# A minibinder on the strands and loops of a GCN5-related N-acetyltransferase

The surface covered by this 91-residue helical minibinder was a patch of β-strands and neighbouring loops on a GCN5-related N-acetyltransferase from Desulfocurvibacter africanus. It mixed nonpolar side chains with arginines and lysines. All structures and binding outcomes described here were predicted by computer, not measured.

Target sequence: MSAKVACVSTGFSHPHAKALSEPSDSLAARHDLPVDSSASRCLIRSARPEDAEALQAVHTAAVSAVPAHIYPPEILNAWRDSISSLRMSSYMADPGLLFLVARHNGAAVGFGCLEGRLIRAVYVHPGHCRQGFGQALLQALEKTARKNGFKCVFLRASLNAAPFYVRNGYTDLGPGEFDLCADLSMPCRRMAKAV

Starting binder sequence: GFKMAMFKLMEKQSPITAEELRNQFKLLIAHMKEVGKRVKSGDNKEKAEKEMDKYKDLMKALKAFAADPKSRKLLNDFFDAMDLLLIQMSQ

The target's strands carried Cys152, Phe154, Arg156, Leu173, Arg190 and Ala192, while its loops supplied Arg117, Phe150 and Lys151. The starting binder met this patch with one face of helix 4, with Glu20 and Gln24 of helix 2, and with the loop around Pro15. Each mutant was built on the best design so far and compared with it.

## Helix 4, helix 2 and the Pro15 loop

Introducing Asp80Phe into the starting design greatly loosened its predicted grip on the target. On helix 4, Asp80 had formed a salt bridge with target Arg117, rested against Lys151 and hydrogen-bonded to the backbone of Lys151 and Cys152. The mutant could not be placed reliably. A phenyl ring can make neither the salt bridge nor the hydrogen bonds, so it was probably a poor match for this polar spot.

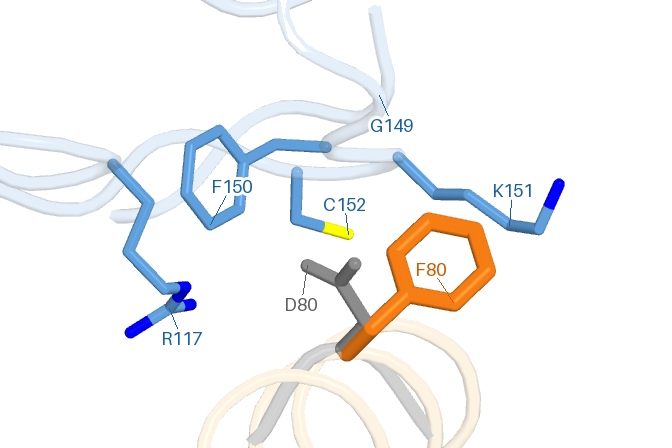
Asp80Phe laid onto the earlier pose, with the old side chain gray, the new one orange, and target Arg117, Phe150, Lys151 and Cys152 blue. In every panel, a dashed line is a polar contact in that particular model; a bond that most other predictions lack is treated as absent in the text.

The Pro15Gly/Ile87Ala mutant was predicted to be a far weaker binder than the start, and its position on the target was uncertain. Binder Pro15 had touched target Leu118 and made a backbone hydrogen bond to Arg156, while Ile87 of helix 4 had covered target Thr171, Ala192 and Lys193. Glycine loosens a loop and alanine buries less surface than isoleucine, so either change, or both, could have been responsible.

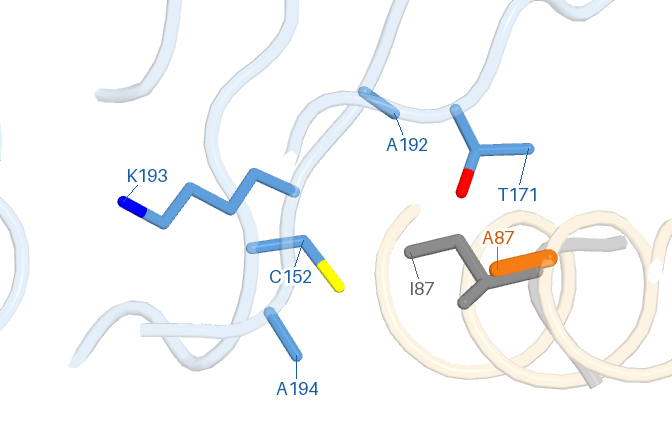
Ile87Ala laid onto the earlier pose, near target Thr171, Ala192 and Lys193.

Owing to Glu20Tyr, the modelled complex weakened sharply. Glu20, on helix 2, had paired with target Arg156 and lain against Arg190. No dependable arrangement emerged for the mutant, but a carboxylate suits a place between two arginines, and losing that charge was a plausible cause.

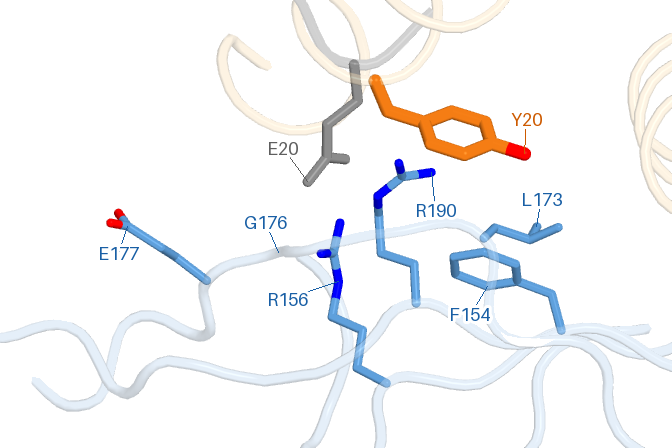
Glu20Tyr laid onto the earlier pose, near target Phe154, Arg156 and Arg190.

For Ile16Glu, the computed verdict was a large loss. Ile16, in the binder's loop, had only grazed target Arg156, and the mutant had no well-defined binding position. So faint a contact did not explain the result, particularly as an acid near an arginine might have seemed favorable.

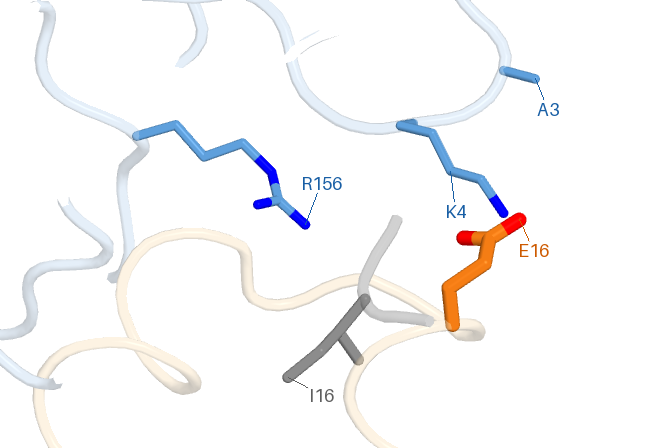
Ile16Glu laid onto the earlier pose, near target Ala3, Lys4 and Arg156.

The calculation for Asp80Pro gave much weaker binding, with no trustworthy placement. Proline cannot reproduce the aspartate's salt bridge to target Arg117 or its hydrogen bonds to the target backbone. It also lacks the amide hydrogen that a helix relies on, and may have distorted helix 4.

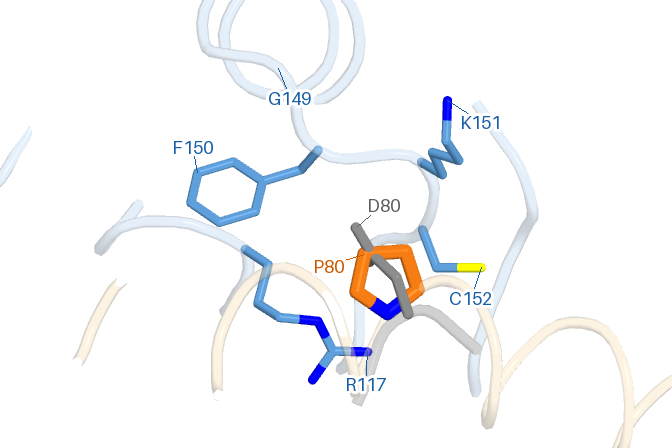
Asp80Pro laid onto the earlier pose, near target Arg117, Lys151 and Cys152.

With Thr17Ala/Glu20Gln, the predicted interaction was severely undermined, leaving the new contacts unclear. The binder's loop residue Thr17 had merely brushed target Arg156, whereas Glu20 had formed a salt bridge to it. Glutamine keeps roughly the shape of glutamate without its charge, which again pointed to the salt bridge, although Thr17Ala may have contributed.

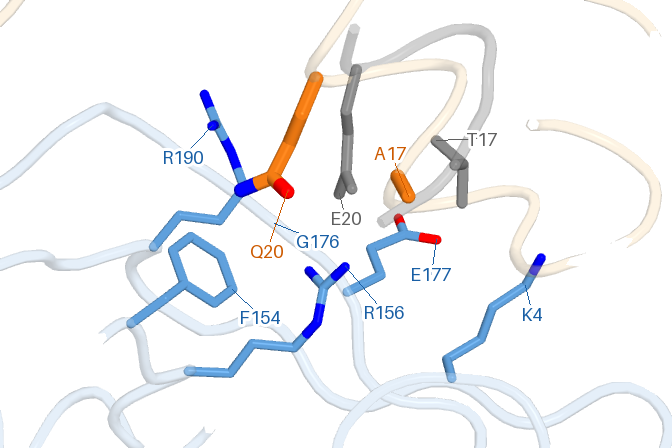
Thr17Ala/Glu20Gln laid onto the earlier pose, near target Phe154, Arg156 and Arg190.

Grafting Glu20Trp onto the starting design loosened its modelled grip drastically, and no convincing complex resulted. A bulky, neutral indole had replaced the acid beside target Arg156 and Arg190. All three replacements of binder Glu20 removed a negative charge, suggesting that the starting arrangement depended on it.

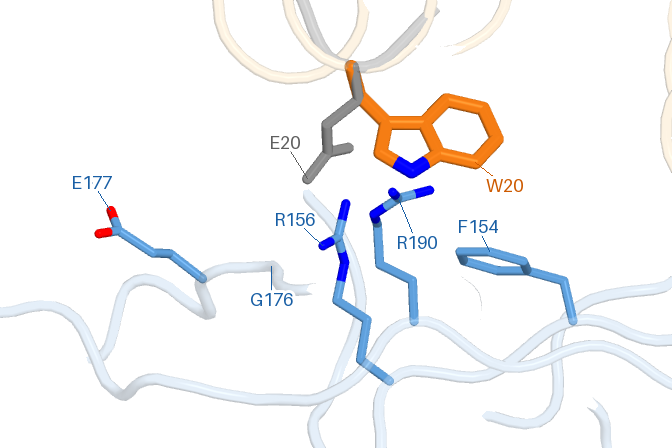
Glu20Trp laid onto the earlier pose, near target Phe154, Arg156 and Arg190.

The Ile16Asp mutant was computed to bind far more weakly than the start. The binder shifted, its Asp16 found no lasting partner, and its Pro15 lost the backbone hydrogen bond to target Arg156. Since both acids fared badly at a position that had hardly reached the target, isoleucine may have helped to shape the binder's own loop. The start remained the best design so far.

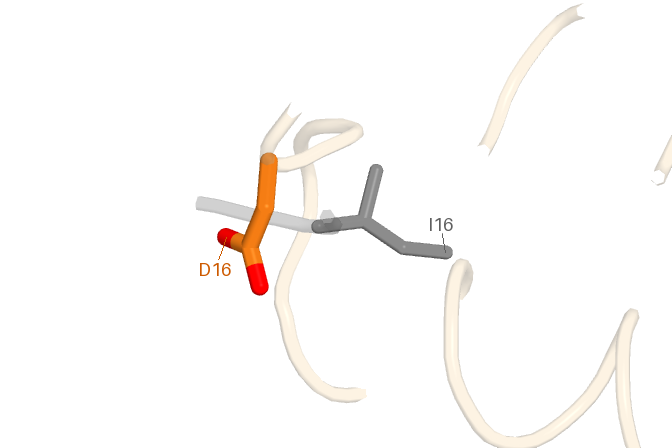
Ile16Asp, with the old binder laid onto the new pose and no target residue close enough to draw.

## Helices 3 and 4 and the target's Arg117

As a result of Tyr55Ala/Phe79Lys, the predicted complex strengthened. Position 55, on helix 3, had no persistent target contact before or after, and on helix 4 Lys79 lay against target Arg117 as Phe79 had. These local contacts did not explain the gain, and neither mutation could be credited alone.

The binder as a whole moved, however. On helix 1, Lys3 gained a hydrogen bond to the backbone of target Leu173, and Phe7 settled against target Leu173 and Arg190. Binder Pro15 and Glu20 lost their bonds to target Arg156, and binder Asp80 lost its salt bridge to target Arg117. Both mutations were carried forward.

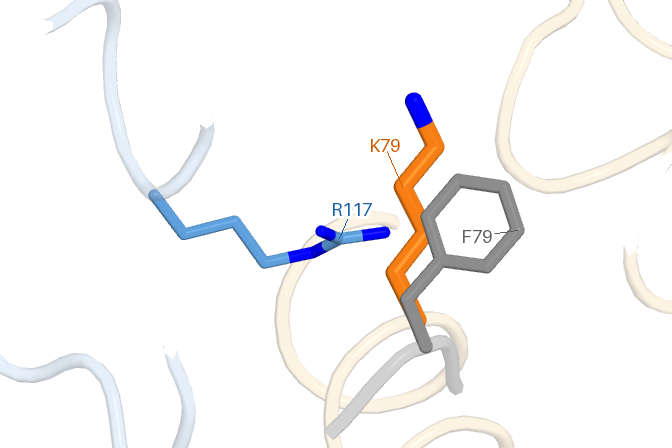
Phe79Lys beside target Arg117.

## Around the target's Phe154 and Leu173

For Met10Ile, the predicted verdict was a gain, and the mutation was kept. Both side chains reached from helix 1 to target Phe154, but in the mutant Asp83 of helix 4 also met that ring. Isoleucine is branched near the backbone and less flexible than methionine, so it may have given the ring a firmer nonpolar seat.

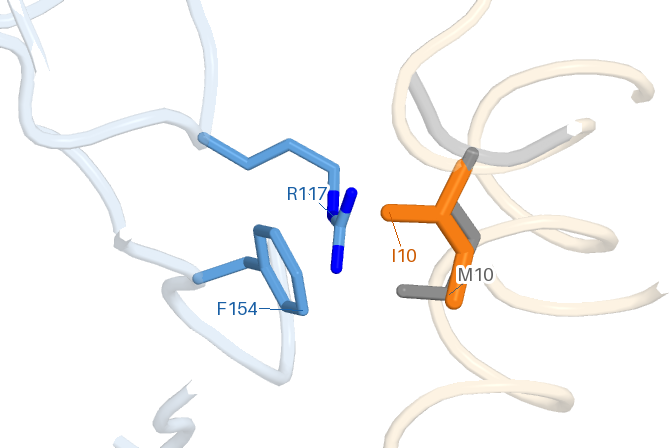
Met10Ile near target Arg117 and Phe154, with the old binder laid onto the new pose.

Computed binding for Lys8Ser/Ser90Asn was essentially unaltered. Position 8, on helix 1, had no regular target partner in either form. On helix 4, Ser90 had skimmed target Thr171, Asp172 and Leu173, and the longer Asn90 rested against Leu173. That closer contact brought the pair no evident advantage, and neither mutation was kept.

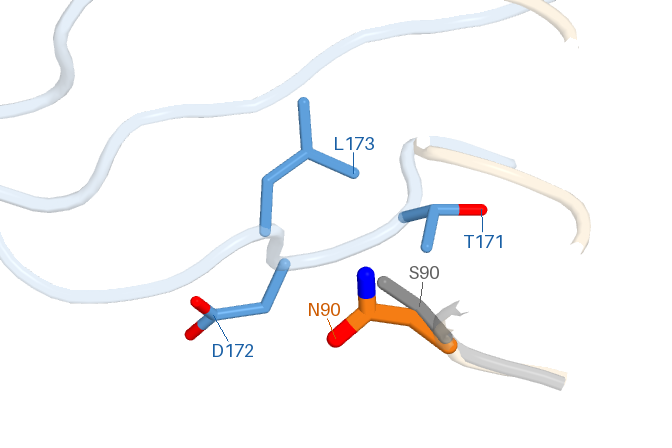
Ser90Asn beside target Thr171, Asp172 and Leu173.

Due to Ile10Leu, the modelled interaction was undermined. Binder Ile10 had pressed against target Phe154, whereas Leu10 left the ring and only grazed target Arg117. The two side chains are isomers of similar hydrophobicity, so isoleucine's advantage over both leucine and methionine probably lay in its shape. Ile10 stayed.

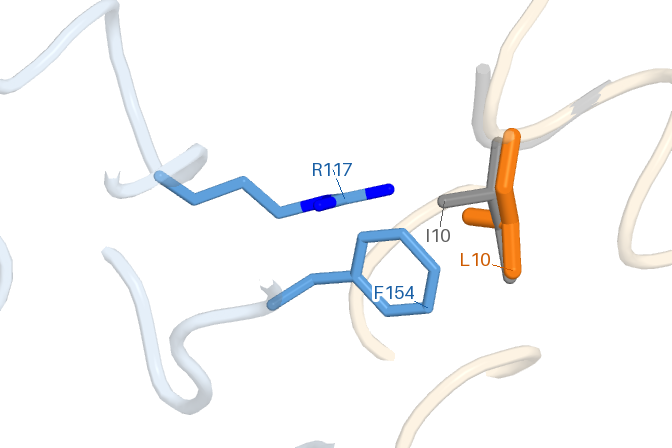
Ile10Leu near target Arg117 and Phe154.

Adding Phe7Tyr to the best design so far greatly loosened its expected grip. On helix 1, Phe7 had nestled among target Phe154, Leu173 and Arg190. Tyr7 kept the last two contacts and hydrogen-bonded to the Leu173 backbone, but it left Phe154, and binder Lys3 lost its own bond to that backbone. The hydroxyl may have displaced Lys3 and pulled the ring aside, so that the new hydrogen bond cost more than it supplied.

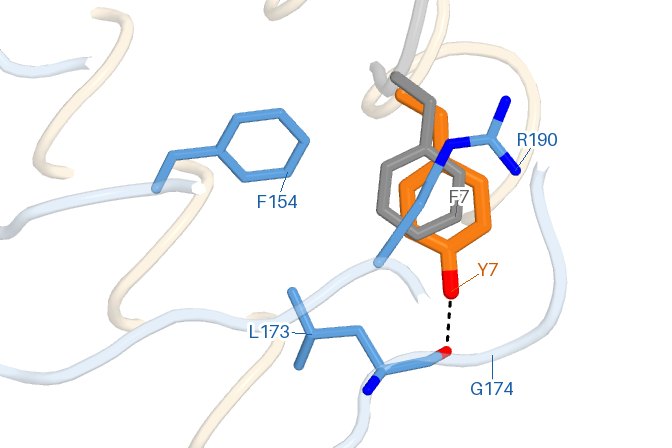
Phe7Tyr among target Phe154, Leu173, Gly174 and Arg190.

The Phe7Glu/Ile10Tyr mutant was predicted to be a much weaker binder than the best design so far. Binder Glu7 formed a salt bridge with target Arg190 but gave up Phe154 and Leu173, while binder Tyr10 still touched Phe154. The binder also lost the Lys3 hydrogen bond and the contact of its Glu11 with target Phe154, although helix 4 gained contacts with target Cys152 and Ala194. Losing the ring at position 7 was a likely cause, but the larger residue at position 10 may have shared the blame.

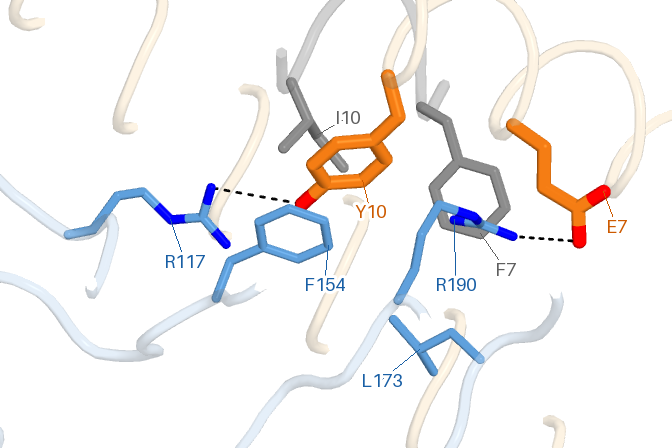
Phe7Glu/Ile10Tyr near target Arg117, Phe154, Leu173 and Arg190.

## The contact faces of helices 4 and 1

The computed verdict on Asp80Gln was neutral, and aspartate was retained. In the best design so far, binder Asp80 again had its salt bridge to target Arg117, along with contacts to Phe150 and Lys151 and hydrogen bonds to the Lys151 and Cys152 backbone. Gln80 kept only the Phe150 contact and the Lys151 hydrogen bond, while binder Glu11 shifted its packing from target Phe154 to Arg190. Hydrogen bonding may therefore have mattered more than charge at position 80. That would also fit phenylalanine and proline, though they were tested in the starting design.

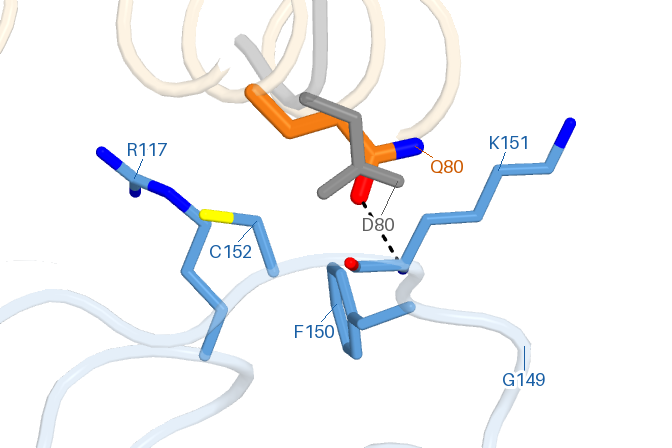
Asp80Gln beside target Arg117, Phe150, Lys151 and Cys152.

Owing to Phe7Tyr/Leu84Ala, the predicted complex weakened greatly. Binder Tyr7 again bonded to the backbone of target Leu173, and both its Phe154 contact and the binder's Lys3 hydrogen bond disappeared. On helix 4, Ala84 scarcely reached target Cys152, against which Leu84 had rested. Phe7Tyr alone had already caused a large loss, so the effect of shortening Leu84 remained unknown.

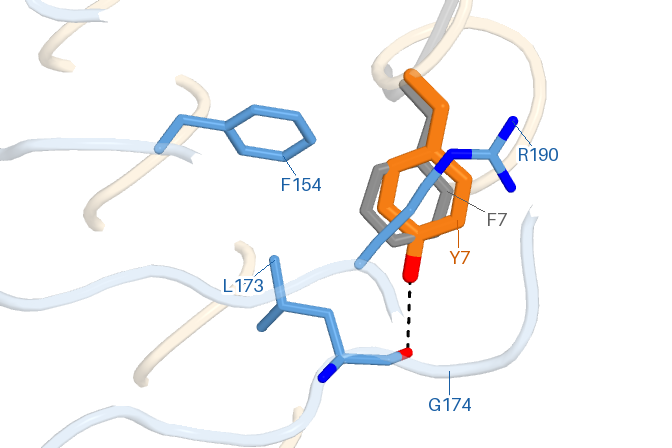
Phe7Tyr in the double mutant, among target Phe154, Leu173, Gly174 and Arg190.

Modelling Glu11Arg gave far weaker binding. Glu11, on helix 1, had leaned on target Phe154 and formed a salt bridge with Arg190. The mutant's contacts could not be assigned with confidence, but reversing the charge probably turned attraction into repulsion. Glu11 stayed.

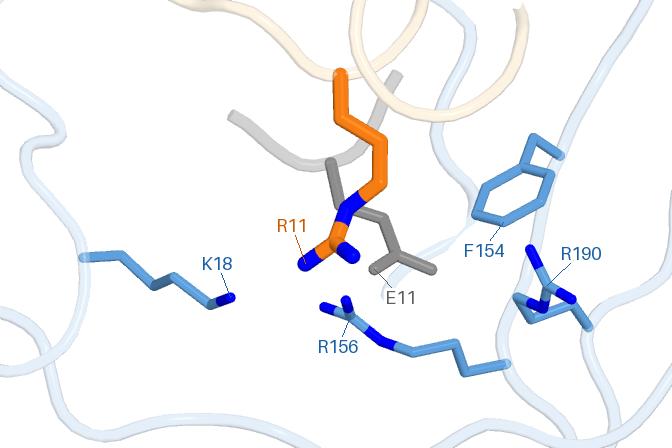
Glu11Arg near target Lys18, Phe154, Arg156 and Arg190.

With Asp83Val, the predicted interaction was reinforced, and the mutation was kept. On helix 4, Asp83 had formed a salt bridge with target Arg117 and touched Cys152 and Phe154, whereas Val83 touched only Cys152. Nearby, binder Asn76 gained a backbone hydrogen bond to target Arg117, binder Asp80 exchanged its hydrogen bond to target Cys152 for packing, and binder Leu84 moved from target Cys152 to Ala194. Stripping water from a carboxylate is costly, so a small nonpolar residue may have suited this spot better, even at the price of a salt bridge.

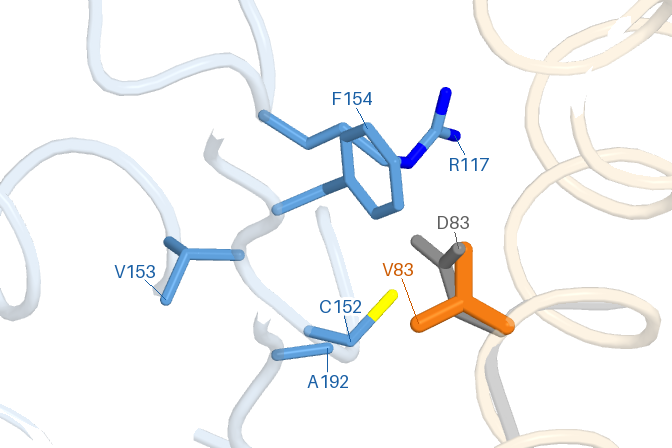
Asp83Val near target Arg117, Cys152, Val153, Phe154 and Ala192.

## The whole interface

The best design overall combined Met10Ile/Tyr55Ala/Phe79Lys/Asp83Val. It was predicted to bind far better than the start, and its interface was modelled with confidence.

Final binder sequence: GFKMAMFKLIEKQSPITAEELRNQFKLLIAHMKEVGKRVKSGDNKEKAEKEMDKAKDLMKALKAFAADPKSRKLLNDFKDAMVLLLIQMSQ

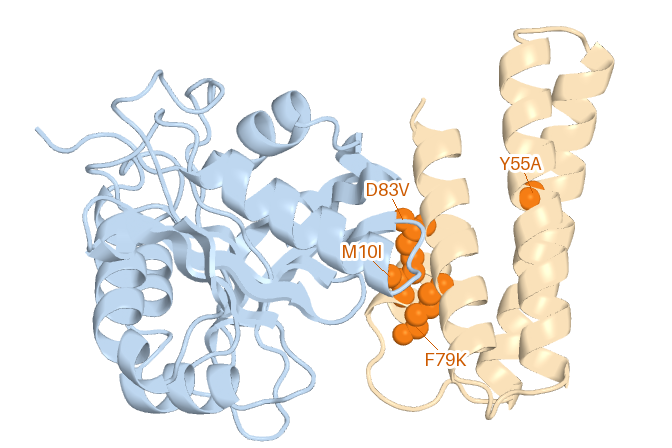
The final complex, with the target pale blue, the binder pale orange and the side chains that differ from the start as orange spheres.

The predictions favored a binder that held this surface with helices 1 and 4. On helix 1, they favored phenylalanine at position 7 among target Phe154, Leu173 and Arg190, isoleucine at 10 against Phe154, and glutamate at 11 opposite Arg190, with binder Lys3 bonded to the target backbone.

On helix 4, they favored a hydrogen-bonding aspartate or glutamine at position 80, a small nonpolar valine at 83 against target Cys152, and lysine at 79 together with alanine at 55 on helix 3. Binder Asn76 met the target's loops, while the hydrophobic Leu84, Leu86 and Ile87 covered its strands, although none of these was tested alone.

The predictions disfavored tyrosine and probably glutamate at binder position 7, leucine at 10 and arginine at 11. In the starting arrangement, they also disfavored phenylalanine or proline at 80, an acid at 16 and loss of the acid at 20.